Biochemist: The target is a DNA-binding protein with this sequence: MPVNRKELARRSAHIGNYDIGGVEELLKIVENVIVNALENGENVKFGKVCKWDIEEVSEKRAYDGLNKKYFTRPAKRIPKYKPLKRITDIELPVQKEEE

The starting design is a 79-residue minibinder: SSAEIRYMAHNLYFLLKLFEPESPESRRKLIRNFARQGAKVLRKRGVPVSDEEMRKVVEEVAPEEEAEERRRGGKGGHH

Where do they meet?

Structural biologist: The binder's first two helices and their connecting loop cover a target helix bearing L26, I29, V30 and V33, and reach the strand at V44 to F46. Every structure and effect here is a prediction, unconfirmed by experiment.

Biochemist: What does Q37E do? Q37, in the binder's second helix, lies against target I29, N32 and V33.

Structural biologist: Predicted binding is essentially unchanged, so the starting design remains the current lead. The similarly sized glutamate keeps those contacts and adds a hydrogen bond to target N32, without evident benefit.

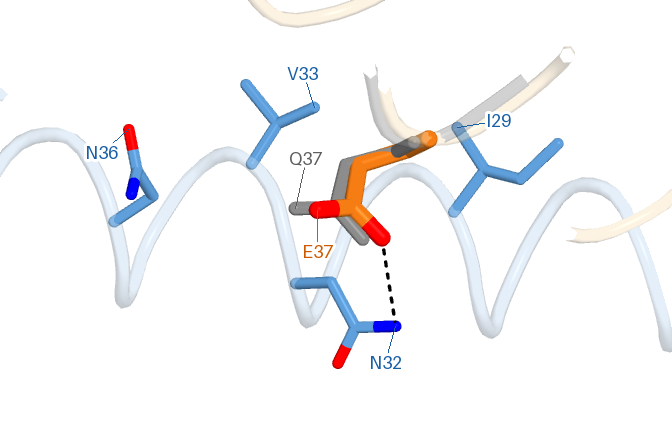
Q37E beside target I29, N32, V33 and N36, with the old side chain gray, the new one orange and target residues blue. Only one of the repeated predictions is pictured each time, with dashes for its possible hydrogen bonds; only those that persist from model to model count as bonds in the text.

Biochemist: And Q37E with L12N? The first-helix leucine touches target I29.

Structural biologist: That mutant ranks lower and cannot be placed reliably. Since Q37E alone is neutral, the likely cause is putting polar asparagine against a hydrophobic partner.

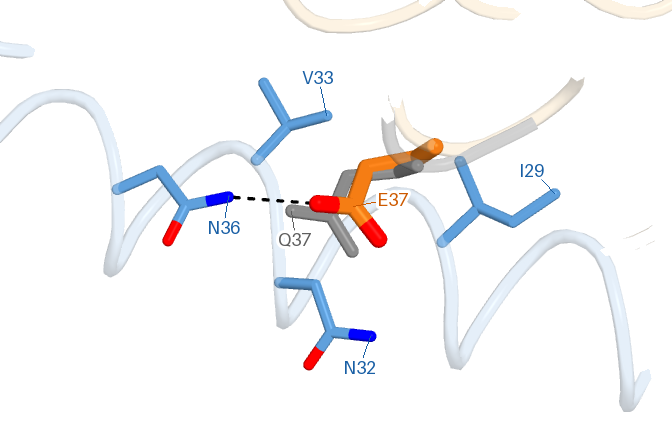
The Q37E substitution of this pair, with target I29, N32, V33 and N36.

Biochemist: How about N33Y, R36Y and V41W in helix two? N33 hydrogen-bonds to the backbone of target V33 and touches N36. R36 hydrogen-bonds to that same N36, and V41 meets target I29.

Structural biologist: They are predicted to weaken binding, and the pose is uncertain. Three bulky rings may crowd the helix or displace hydrogen bonds, but their effects are inseparable.

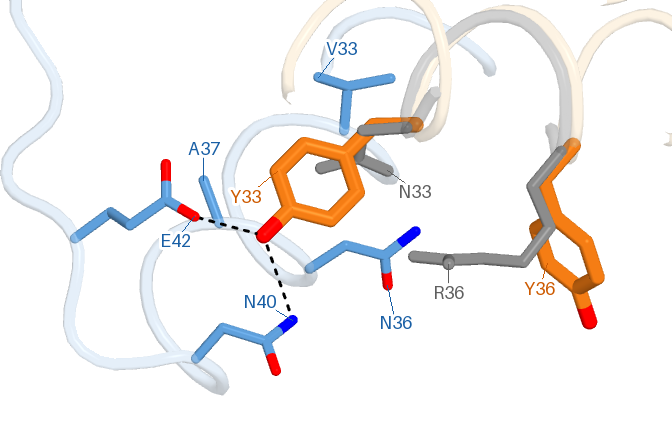
N33Y and R36Y with target V33, N36, A37, N40 and E42.

Biochemist: Take E20D, I31A and F34L. Loop residue E20 grazes target K45. In helix two, I31 has no lasting partner and F34 covers target I29 and V33.

Structural biologist: A predicted loss, with no dependable pose. All three side chains shrink, which might loosen the interface or the binder's own fold.

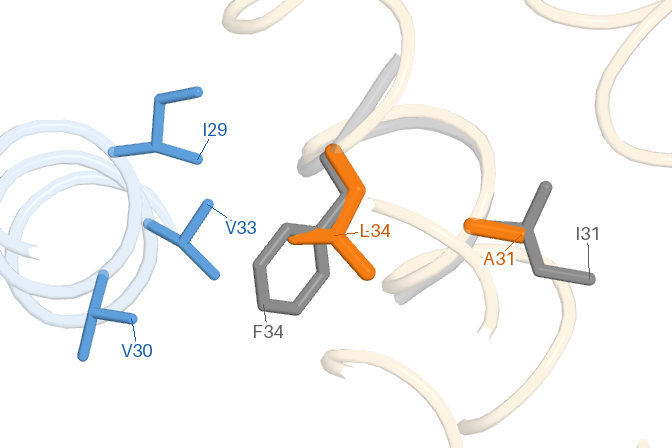
F34L and I31A with target I29, V30 and V33.

Biochemist: What if N33Y comes with F34Q? Both original residues touch target V33.

Structural biologist: This is expected to be a weaker binder, and its placement is unclear. Removing a hydrogen-bonding amide and making its hydrophobic neighbor polar could each contribute.

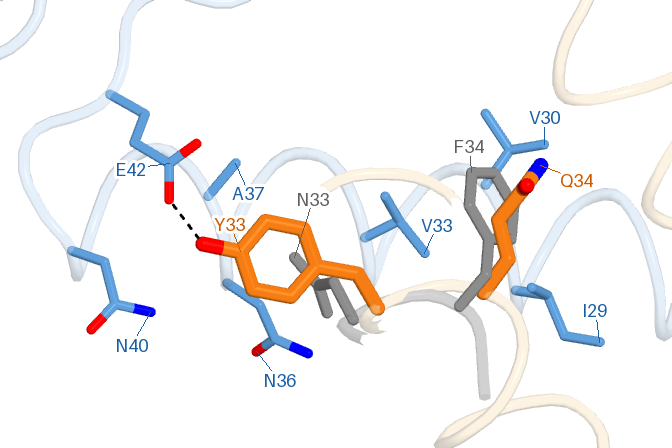
N33Y and F34Q with target I29, V30, V33, N36, A37, N40 and E42.

Biochemist: And L15F with G38M? L15, in helix one, contacts target L26 and V30, while G38, in helix two, skims I29.

Structural biologist: The ranking hardly moves, so neither is kept. F15 retains leucine's partners, and M38 reaches target I29 while binder L12 loses it, perhaps an even trade.

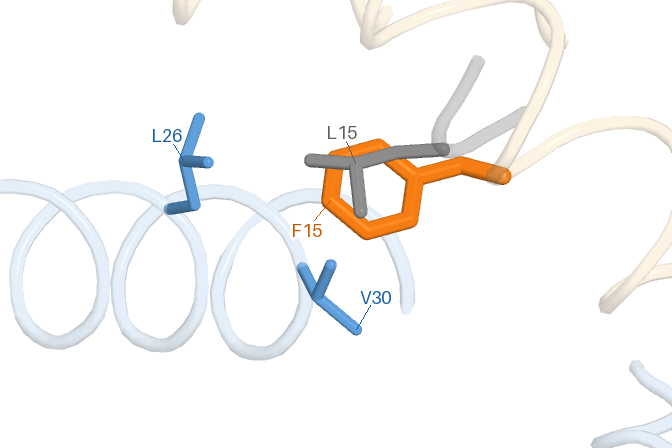
L15F with target L26 and V30.

Biochemist: Consider M8K, L18M and N33F. In helix one, M8 touches target I29, and L18 rests against target F46 with a backbone hydrogen bond to G47. N33 has its bond to target V33.

Structural biologist: The predicted loss is large, and the pose is unreliable. A charge beside target I29 and a ring unable to replace asparagine's hydrogen bond are both plausible causes.

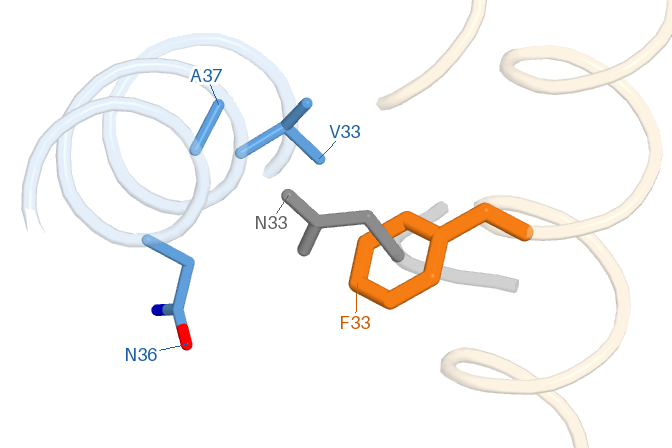
N33F, overlaid on the earlier design's pose, with target V33, N36 and A37.

Biochemist: What about F34V and Q37F, whose original residues share target I29 and V33?

Structural biologist: The pair ranks lower, with no trustworthy arrangement. Moving the ring one turn along the helix may fit poorly, though either substitution could be responsible.

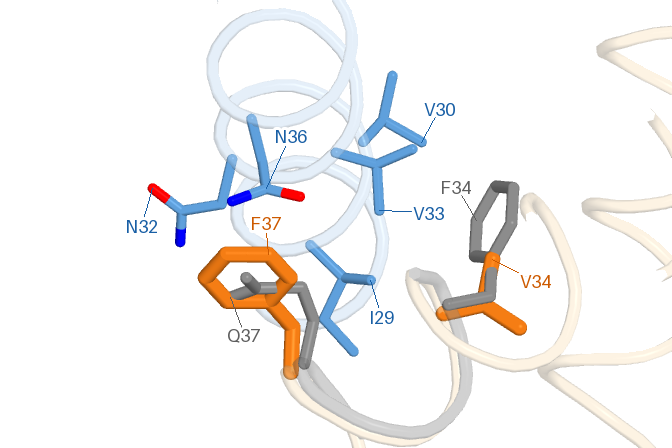
Q37F and F34V with target I29, V30, N32, V33 and N36.

Biochemist: Suppose we take L15G and E68R. The leucine meets target L26 and V30, while E68, in helix three, has no regular partner.

Structural biologist: That is predicted to strengthen binding and becomes the current lead. G15 only brushes those residues, binder N11 slips from L26, and R68 stays unengaged. However, binder E20 now lies against target K45 and G47, forming a backbone hydrogen bond with K45. Removing bulk may let the loop settle, though the charge reversal could also matter.

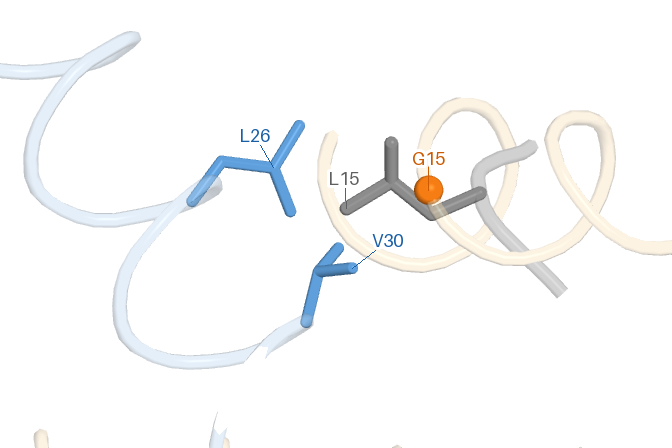
L15G with target L26 and V30.

Biochemist: Then F14L, L18M and R72E? F14 in helix one and R72 in helix three lack consistent partners, while L18 holds target F46 and G47.

Structural biologist: Another predicted gain, and all three join the current lead. M18 preserves leucine's contacts, L14 and E72 add none, and binder E22 approaches the like-charged target D53. The contacts don't explain the improvement.

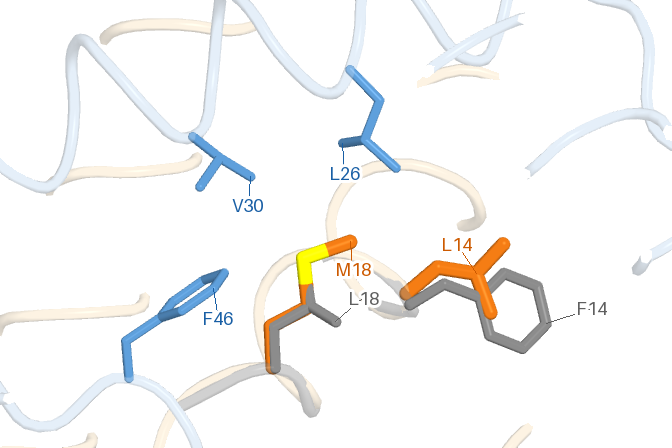
L18M and F14L with target L26, V30 and F46.

Biochemist: What of N11Y alone? This first-helix asparagine now just grazes target L26.

Structural biologist: The mutant is expected to be a stronger binder and takes over as the current lead. Tyrosine spreads across target Y18, G22, V23 and L26, probably covering a largely nonpolar patch beyond asparagine's reach. Binder L14 also picks up target Y18, and Q37 gains I29.

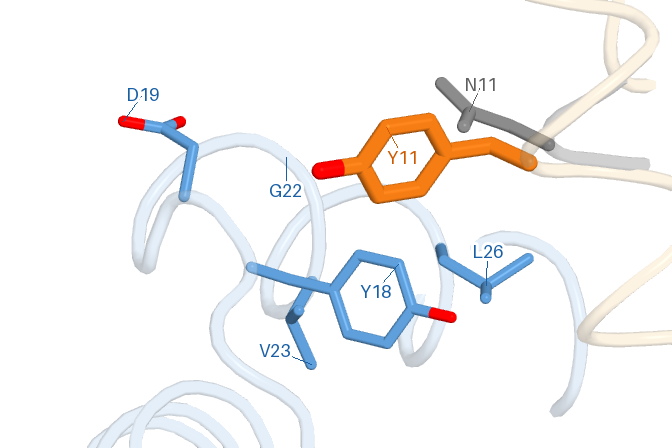
N11Y with target Y18, D19, G22, V23 and L26.

Biochemist: And L12I with K29Y? L12 contacts target I29, and K29, in helix two, brushes target E42.

Structural biologist: Together they are predicted to weaken binding sharply. Neither new residue holds onto the target. Isoleucine's branching near the backbone may fit badly, and tyrosine removes a positive charge near the glutamate.

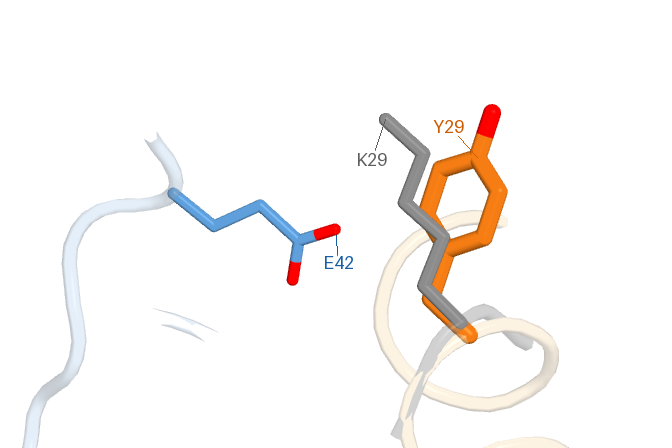
K29Y with target E42.

Biochemist: How do L14M and F34I fare? L14 touches target Y18, and F34 spans target I29, V30 and V33.

Structural biologist: Predicted binding stays about level, and the current lead stands. I34 keeps only target V33, but M14 adds L26, binder F19 gains V33, and Q37 shifts from I29 to V33. These contacts may offset the missing ring.

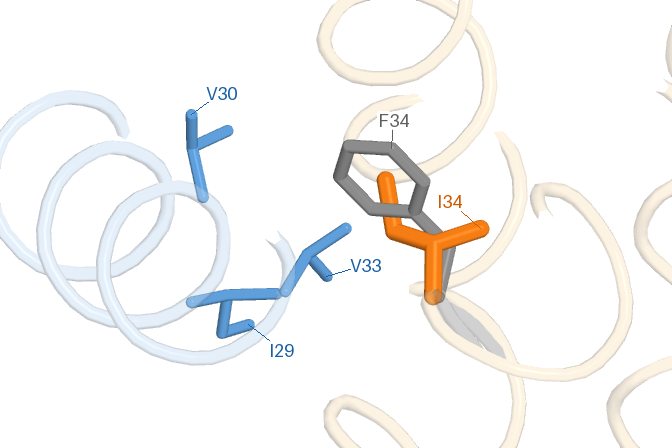
F34I with target I29, V30 and V33.

Biochemist: What about E22Q and Q37M? Loop residue E22 skims target N43, and Q37 meets target I29 and N32.

Structural biologist: That mutant ranks far lower. Q22 disengages, and M37 lies along target N32, V33 and N36. Binder Y7 gains a hydrogen bond to target D19, but Y11 loses L26, and N33 loses its contact and hydrogen bond with target V33. The binder seems to shift off useful anchors.

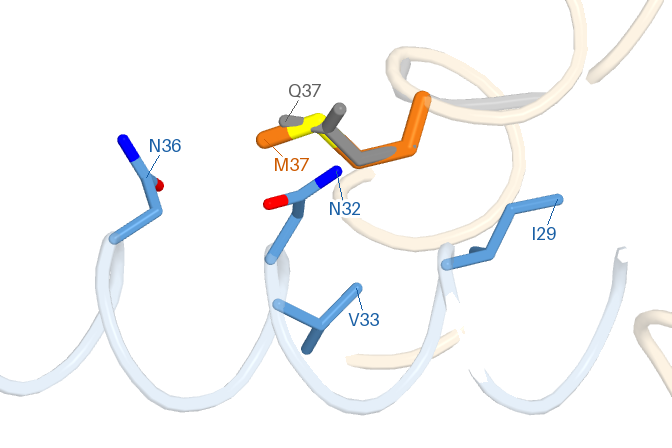
Q37M with target I29, N32, V33 and N36.

Biochemist: And R27Q with R32A? Neither second-helix arginine keeps in touch with the target.

Structural biologist: They bring a predicted gain and enter the current lead. The replacements make no lasting contacts either, and binder Q37 merely moves from target I29 to V33. Less positive charge might suit this lysine-rich target, but that is conjecture.

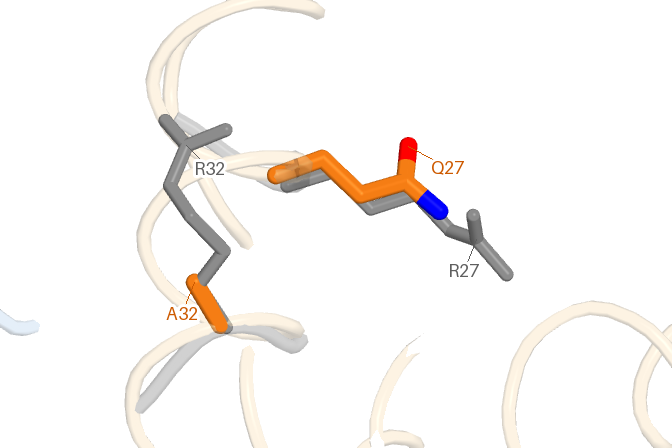
R27Q and R32A, with no target residue near enough to draw.

Biochemist: Consider Y11N, E20D and F34L. Y11 covers the patch around target L26, E20 makes a backbone hydrogen bond and salt bridge with target K45, and F34 spans target I29, V30 and V33.

Structural biologist: The combination is expected to be a weaker binder. N11 and D20 retain only glancing contacts, L34 keeps just target V33, and binder K29 leaves E42. New contacts, including a salt bridge from binder E22 to target K45, apparently cannot compensate. Losing tyrosine probably contributes, given its earlier predicted benefit alone.

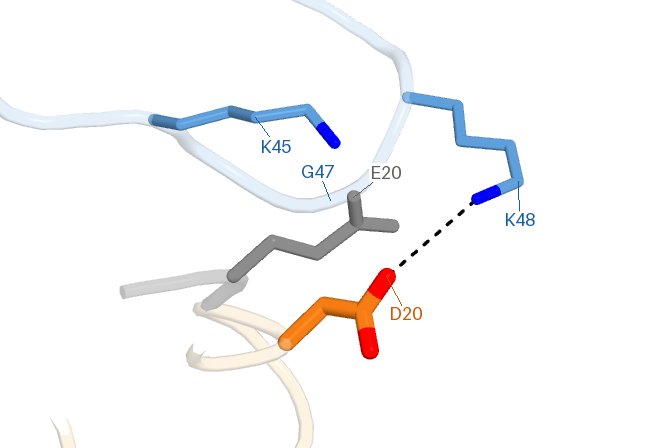
E20D with target K45, G47 and K48.

Biochemist: Which design is best overall?

Structural biologist: The one carrying N11Y, F14L, L15G, L18M, R27Q, R32A, E68R and R72E. It ranks far higher than the start, with a confidently predicted interface: SSAEIRYMAHYLYLGLKMFEPESPESQRKLIANFARQGAKVLRKRGVPVSDEEMRKVVEEVAPEEEARERREGGKGGHH

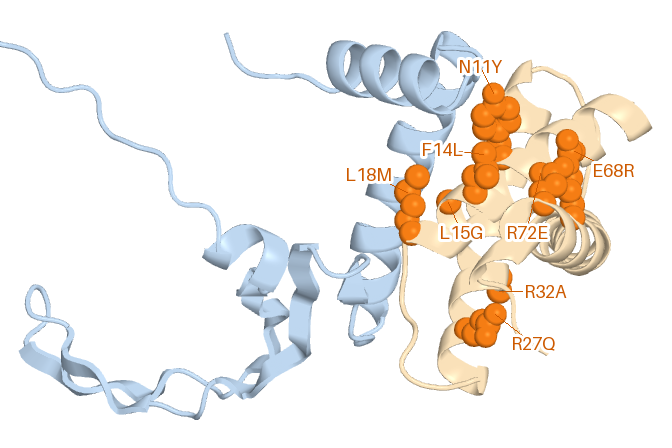
The final complex, with the target pale blue, the binder pale orange and side chains differing from the start as orange spheres.

Biochemist: So what does this target want?

Structural biologist: The predictions favor hydrophobic coverage of its helix: an aromatic binder Y11 over target Y18 to L26, and M8, L12, F34 and V41 around target I29. Binder M18 and F19 cover target F46, and position 15 needs no bulk.

Polar contacts frame that core. Binder E20 pairs with target K45, N33 hydrogen-bonds to the backbone of target V33, and R45 forms a salt bridge with target E25. Glutamine or glutamate suits position 37.

The predictions discourage replacing L12, putting rings at 33, or placing large nonpolar residues at 37. Those warnings all come from combined substitutions, so individual blame remains uncertain.